Target, a bacterial ArsR family transcriptional regulator: MDAREWKRCELQAEVLKALAHPIRLAIVQHLASGEKCVCEIVEHVGTTQSNISKHLGILKKAGIIRDRKEGLSVYYRLVMPCAVSFFRCVQNILERQTSERSAVLQGASPEVRQTPSQRQWRISP

Starting design, a 66-residue minibinder: PSAQEELLLALAAPAQSLISVALDRTPETIDRHIRRLEETIAGMKDEEARESIRDFIRDLREMKAQ

Predicted starting complex, target first:
Amino acid sequence: MDAREWKRCELQAEVLKALAHPIRLAIVQHLASGEKCVCEIVEHVGTTQSNISKHLGILKKAGIIRDRKEGLSVYYRLVMPCAVSFFRCVQNILERQTSERSAVLQGASPEVRQTPSQRQWRISP
Amino acid sequence: PSAQEELLLALAAPAQSLISVALDRTPETIDRHIRRLEETIAGMKDEEARESIRDFIRDLREMKAQ
């Protein structure tokens, strides 16, 4: 493999690695609705601020988000919104495959949304 | 092609664009990917797959407008 081909592979892997983490995907999806401050992101994701700051740094280095400072607050904005629709497509494929398997096994139509009162599974071992 | 095969294409076709625009965000590159994806939609029958690619194209246009 020549050096140019190797470098191209490294750049591609860096982009994919930046998105290949559940916390970073949650951050990206949260930012799809608009700019957020760090405290909003921490509250939404439900982990420590130091952990969120680490993941924000990874996303920023990859060019997926940008920050701006306003007073004492730091705000982040999604600058690569196509990542949102890309991973929404992944979710749709996974959900469709799961729903089709469940419908075949149970003989019922798949449900996209459910009320909170849906009963738990009651299958005996 | 089955509906499931078209849904997988709805992931594969944008995957090239995702990586390309992460590395090169010029309007020319973004426009090239939009045209390619519009051609992909024109050949598809599954509406869920077409909608997924349309959403991706909308996001590319938003990115270009930045």

The site centres on the target helix running from P81 to E100, with nonpolar C82, F86, C89, V90 and I93 alongside polar S85, R88, N92 and R96. It extends to target loop residues G63, V79 and M80 and to a helical patch from R8 to L16. The binder meets this surface mainly through its helices 1 and 3. All structures and outcomes here are computed predictions, not measurements, and real binding may differ.

## Round 1: R25→F

The binder loop mutation R25→F is inferior by the score to the starting design, which remains the template, the best design so far. Arginine hydrogen-bonds to the backbone of target G63. Phenylalanine cannot make that bond, but the mutant has no reliably predicted placement, so the cause is uncertain.

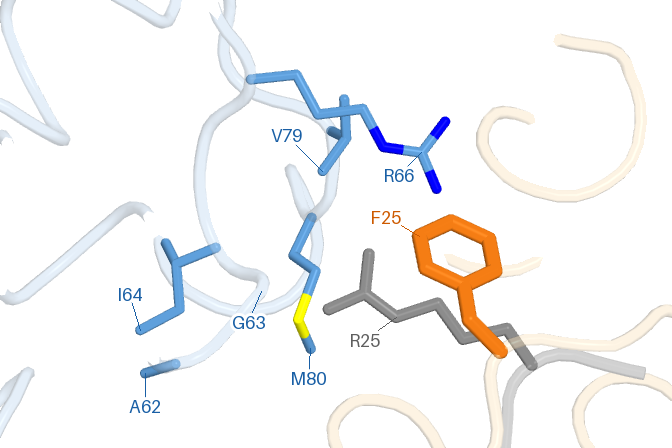
R25→F near target G63, V79 and M80, with the old side chain in gray, the new one in orange and target residues in blue. Throughout, dashed lines are the polar contacts of just the one model drawn; the text goes by what most predictions agree on, which may be fewer bonds.

## Round 2: I19→V

In helix 1, I19→V leaves the score about level and is not kept. Valine, one carbon smaller, rests against target Q12 and L16 as isoleucine does, suggesting that the extra carbon contributes little.

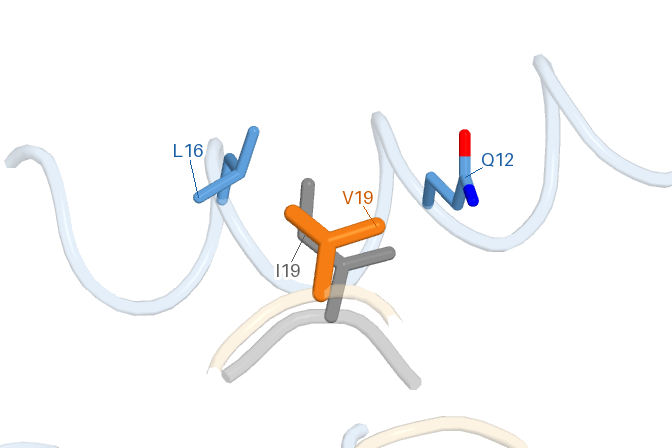
I19→V beside target Q12 and L16.

## Round 3: D59→I

D59→I, in helix 3, is far inferior by the score. Aspartate lies against target P81 and C82 and hydrogen-bonds to target S85. With isoleucine, the complex cannot be modelled with confidence. A branched hydrocarbon offers the serine hydroxyl no partner, which may account for the drop.

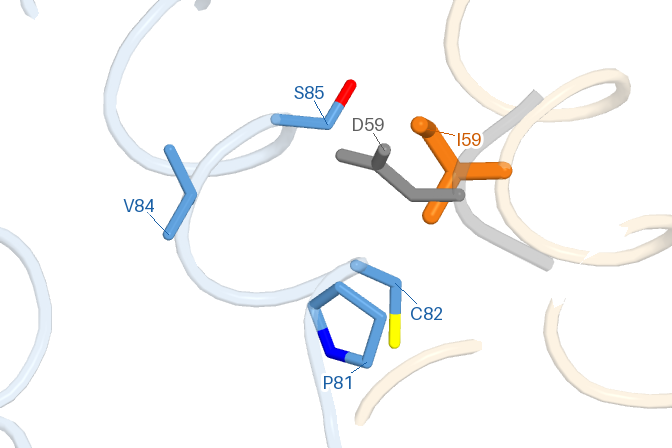
D59→I with target P81, C82 and S85.

## Round 4: D59→E

The more conservative D59→E is also far inferior by the score. Glutamate keeps the charge but adds a methylene, and again no dependable binding mode emerges. Together, the two mutations suggest that the space by target P81, C82 and S85 calls for aspartate's short reach as well as its polarity.

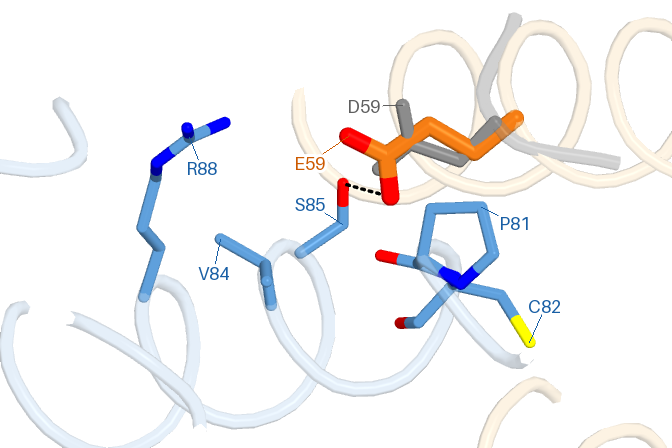
D59→E with target P81, C82, S85 and R88.

## Round 5: P14→Q

With P14→Q in helix 1, the design is far superior by the score and becomes the template. Proline only grazes target F86, whereas glutamine packs against it. Binder Q4 gains contact with target R96 and binder L11 with target C89, although some contacts lapse, including the salt bridge from binder D46 to target R96. Proline lacks the backbone amide hydrogen that a helix uses, so the gain may reflect a more regular helix as well as the new packing.

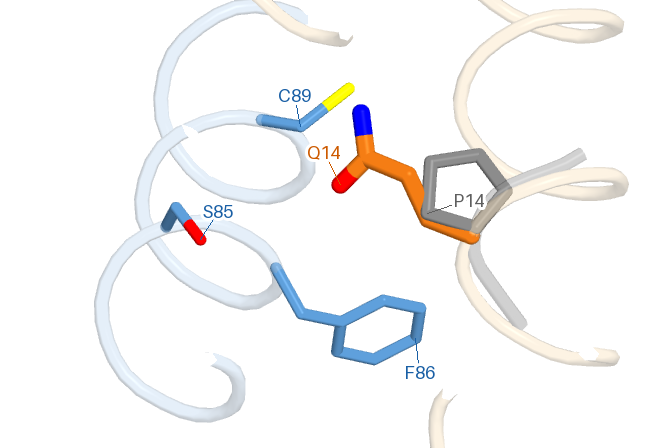
P14→Q beside target S85, F86 and C89.

## Round 6: Q4→N

Near the start of helix 1, Q4→N scores on a par with the template and is not adopted. Asparagine keeps the contact with target R96 and adds a hydrogen bond to target E100, while the backbone of binder A3 bonds to target R96. Such peripheral bonds may gain little because water competes for them.

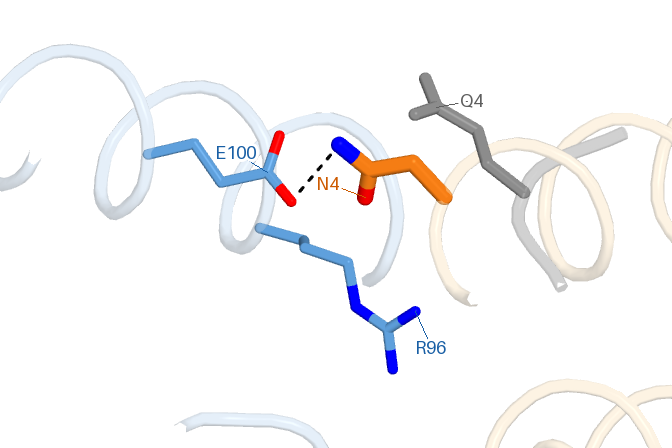
Q4→N near target R96 and E100.

## Round 7: F56→I

By the score, F56→I in helix 3 is far inferior. The phenylalanine ring covers target C82, S85 and F86 in the middle of the site, and the mutant has no trustworthy predicted position. The smaller, β-branched isoleucine probably cannot fill the same space.

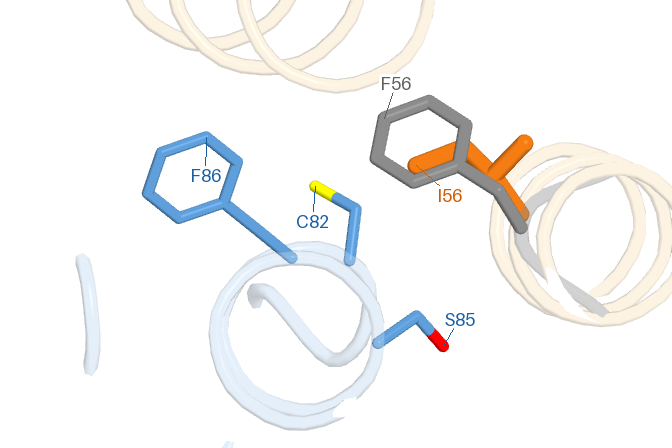
F56→I facing target C82, S85 and F86.

## Round 8: R25→N

R25→N makes no clear difference to the score, and the template stands. Asparagine forms no stable contact with the target, so the loop's hydrogen bond to target G63 is lost. That bond thus appears dispensable, and phenylalanine's penalty more likely came from its bulky, nonpolar ring.

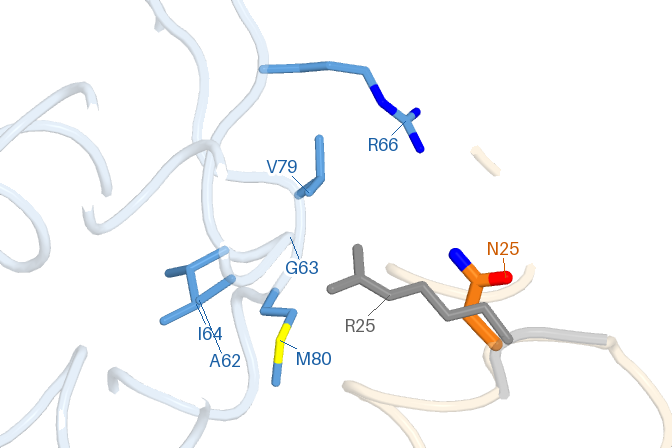
R25→N near target G63, V79 and M80.

## Round 9: L23→F

Late in helix 1, L23→F is inferior by the score. Leucine touches target L11, while phenylalanine also reaches target R8 and Q12, and binder R25 gains a hydrogen bond to the backbone of target V79. The added contacts do not explain the decline, though the ring may fit awkwardly along this partly polar edge.

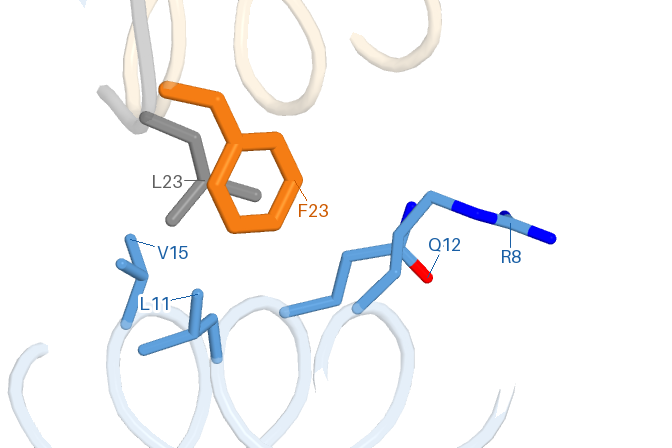
L23→F against target R8, L11, Q12 and V15.

## Round 10: M63→Y

The helix 3 mutation M63→Y gives a design inferior by the score. Tyrosine retains methionine's contacts with target M80 and P81 and adds target V79. However, binder L18 loses target A83, and binder R25 gives up its bond to target G63 and approaches the like-charged target R66. The rigid ring may be shifting the neighbouring interface.

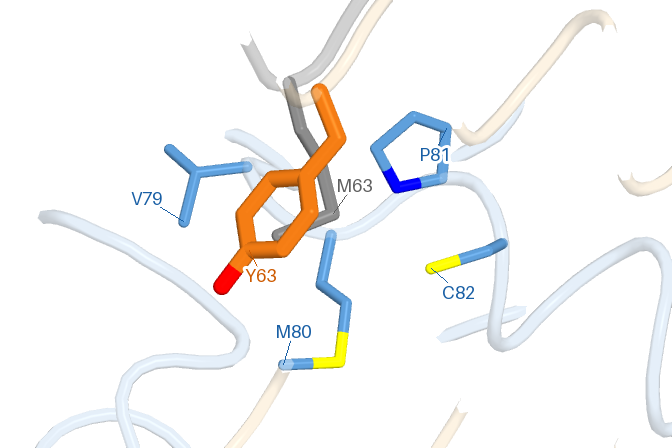
M63→Y beside target V79, M80 and P81.

## Round 11: E48→L

E48→L, early in helix 3, is superior by the score and joins P14→Q in the template. Glutamate, which pairs with target R96 in the starting design, by now only brushes target N92 and R96. Leucine packs against both, plausibly using the hydrocarbon parts of their side chains. Helix 1 also gains contacts: the backbone of binder A3 bonds to target R96, binder Q4 bonds to the backbone of target I93, and binder L7 reaches target N92.

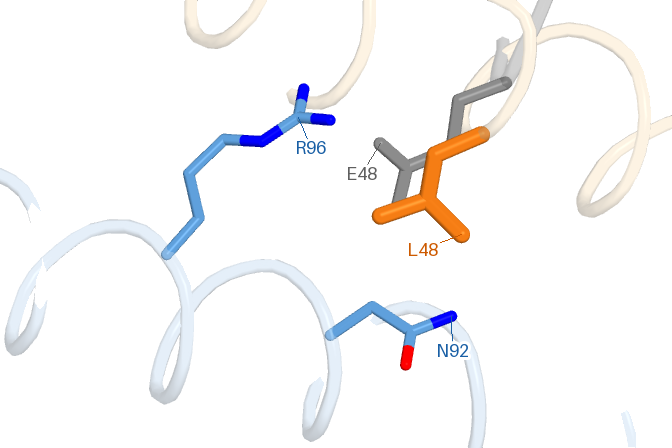
E48→L beside target N92 and R96.

## Round 12: F56→V

Against the new template, F56→V is inferior by the score. Valine only skims target C82 and S85 and does not reach target F86. Binder L60 also loses target C82, and binder E62 loses target P81. As with isoleucine, a small branched side chain seems unable to replace the ring in seating helix 3.

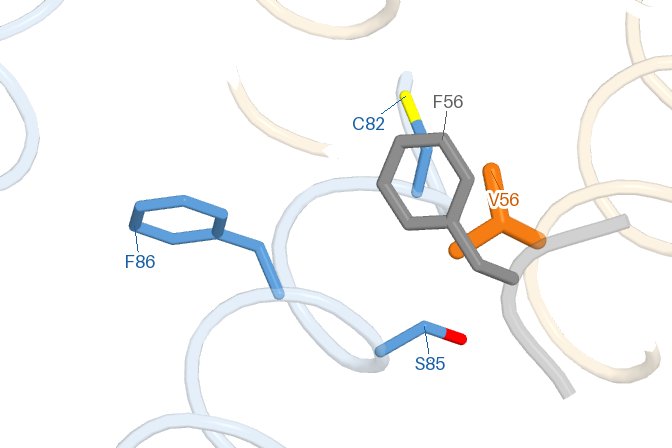
F56→V facing target C82, S85 and F86.

## Round 13: A22→V

A22→V in helix 1 proves inferior by the score. Both residues sit against target V15 and M80, so the contacts offer no explanation. The space may be tight for valine, which also favors a helix less than alanine does.

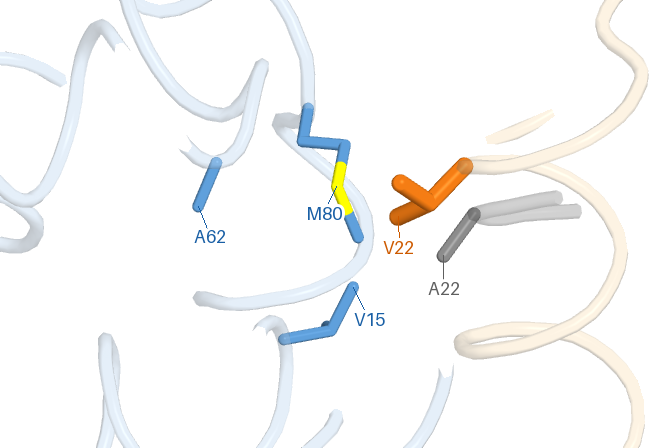
A22→V with target V15, A62 and M80.

## Round 14: D55→E

The score is essentially unchanged by D55→E in helix 3, and aspartate stays. Either acid forms a salt bridge with target R88, and glutamate adds packing against target S85 and R88. Unlike binder position 59, this one tolerates extra length, perhaps because its arginine partner is flexible.

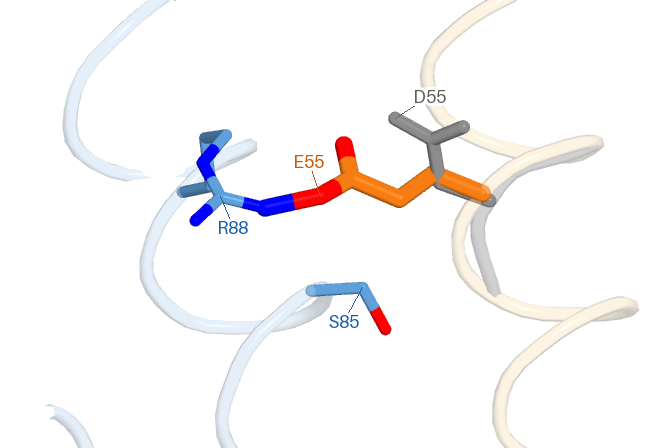
D55→E near target S85 and R88.

## Round 15: L7→Q

In helix 1, L7→Q is inferior by the score. Leucine lies against target N92, I93 and R96, whereas glutamine makes only glancing contacts. The hydrogen bonds from binder A3 and Q4 disappear, as does the contact of binder L48 with target R96. Leucine's nonpolar packing appears to support this whole end of the interface.

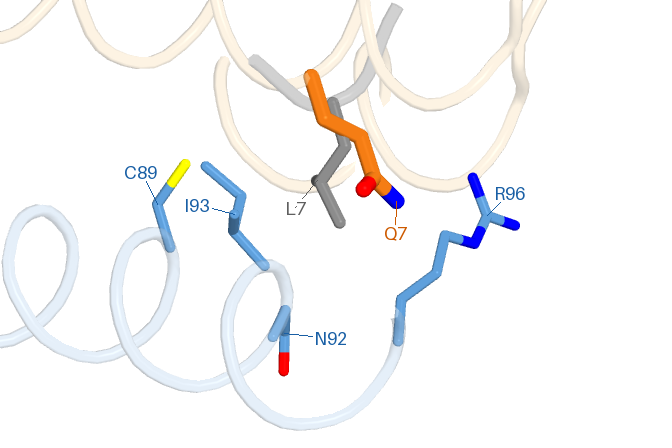
L7→Q with target C89, N92, I93 and R96.

## Round 16: I19→T

I19→T is superior by the score and is carried forward. In the preceding template, isoleucine contacts only target Q12, while threonine contacts both target Q12 and L16. Similarly sized valine made those contacts on an earlier template without benefit, so the hydroxyl may be what suits the polar target Q12, although no hydrogen bond is predicted.

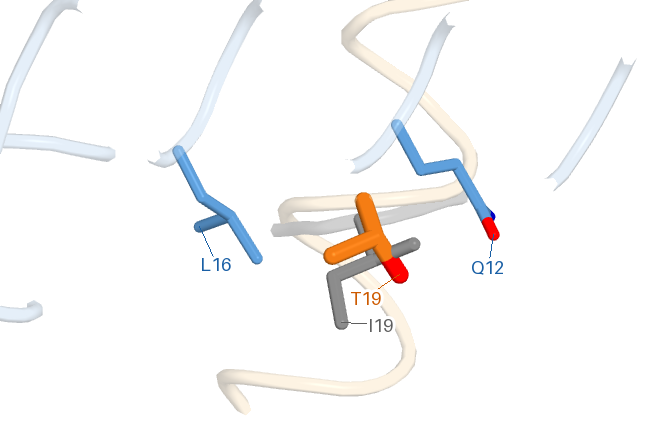
I19→T beside target Q12 and L16.

## Round 17: M63→E

With M63→E, the design is inferior by the score. Glutamate keeps the contact with target P81 but loses target M80, and binder Q66 leaves target V79. Binder R25 again nears target R66, and new hydrogen bonds from binder S20 and S52 do not compensate. A charge probably suits this nonpolar patch poorly.

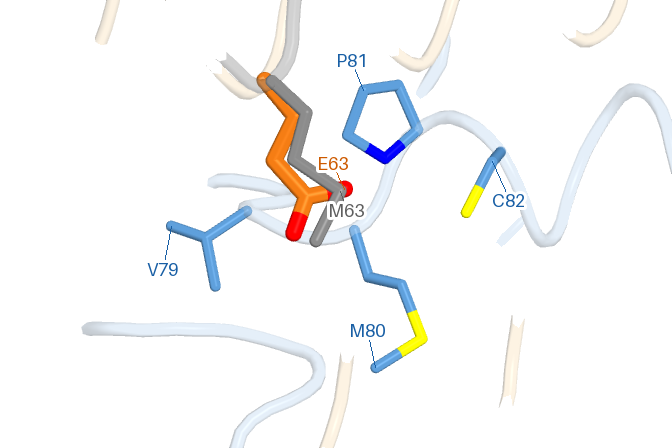
M63→E beside target V79, M80 and P81.

## Round 18: L11→I

The binder's helix 1 mutation L11→I is inferior by the score. Both isomers contact target F86, C89, V90 and I93, but binder Q4 loses its contacts with target I93 and R96, and binder L7 loses target N92. Branching closer to the backbone may displace the start of the helix.

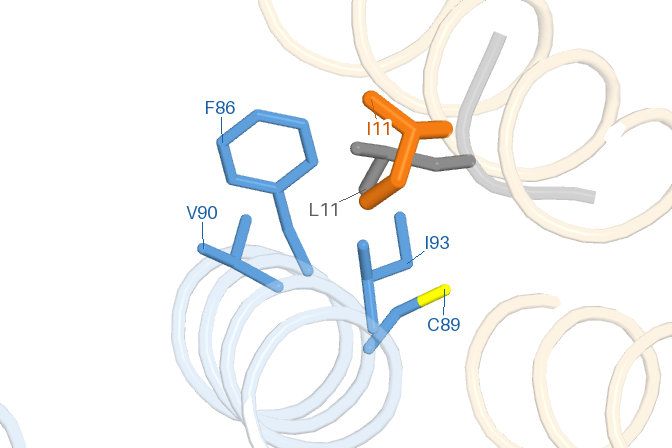
Binder L11→I against target F86, C89, V90 and I93.

## Round 19: R25→G

R25→G is comparable to the template by the score and is not retained. Arginine bonds to the backbone of target G63 and V79, whereas glycine has no lasting contact. As with asparagine, these loop bonds seem to add little.

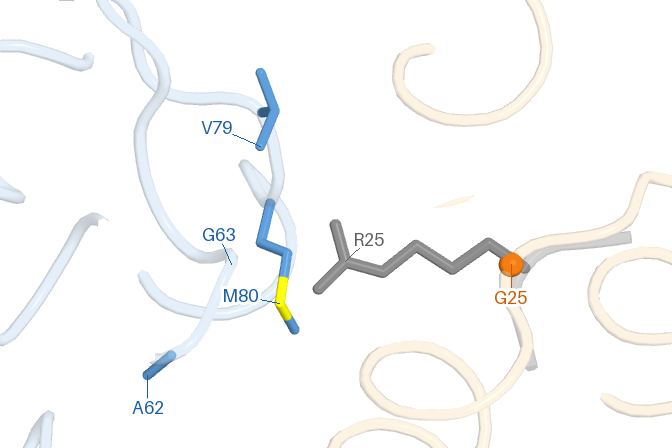
R25→G near target G63, V79 and M80.

## Final design

The best design carries P14→Q/I19→T/E48→L, is far superior to the start by the score, and has a confidently predicted interface.

Final sequence: PSAQEELLLALAAQAQSLTSVALDRTPETIDRHIRRLEETIAGMKDELARESIRDFIRDLREMKAQ

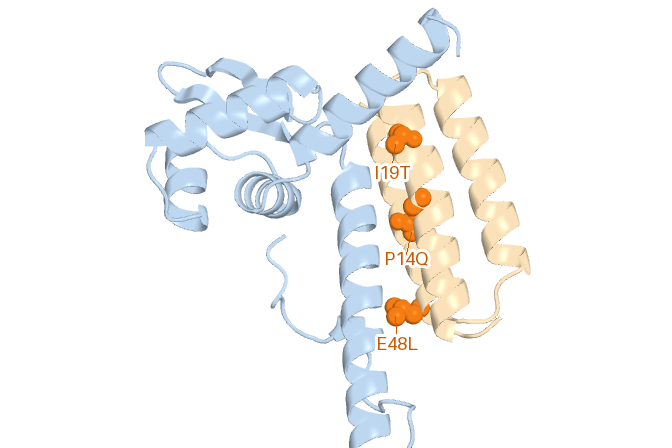
The whole final complex, with the target in pale blue, the binder in pale orange and the side chains changed by P14→Q/I19→T/E48→L as orange spheres.

The predictions favor a binder that covers the target's C82 to I93 face with closely fitted nonpolar side chains. On the binder, that means leucines at 7 and 11 and phenylalanine at 56, supported by leucine at 48 against target N92 and R96. Around target M80, they favor a small alanine at binder position 22 and a flexible methionine at 63. Binder A15 and L18 also lie in the modelled interface but are untested.

The preferred polar binder residues are a short aspartate at 59 for target S85, glutamine in place of proline at 14, and threonine at 19. Binder position 55 accepts either acid, 4 accepts either amide, and 25 can do without its hydrogen bonds.

The predictions disfavor β-branched replacements at binder positions 11, 22, 56 and 59, aromatic rings at 23, 25 and 63, glutamine at 7, and glutamate at 59 or 63. On this surface, they favor a side chain of the right shape over one that simply adds contacts.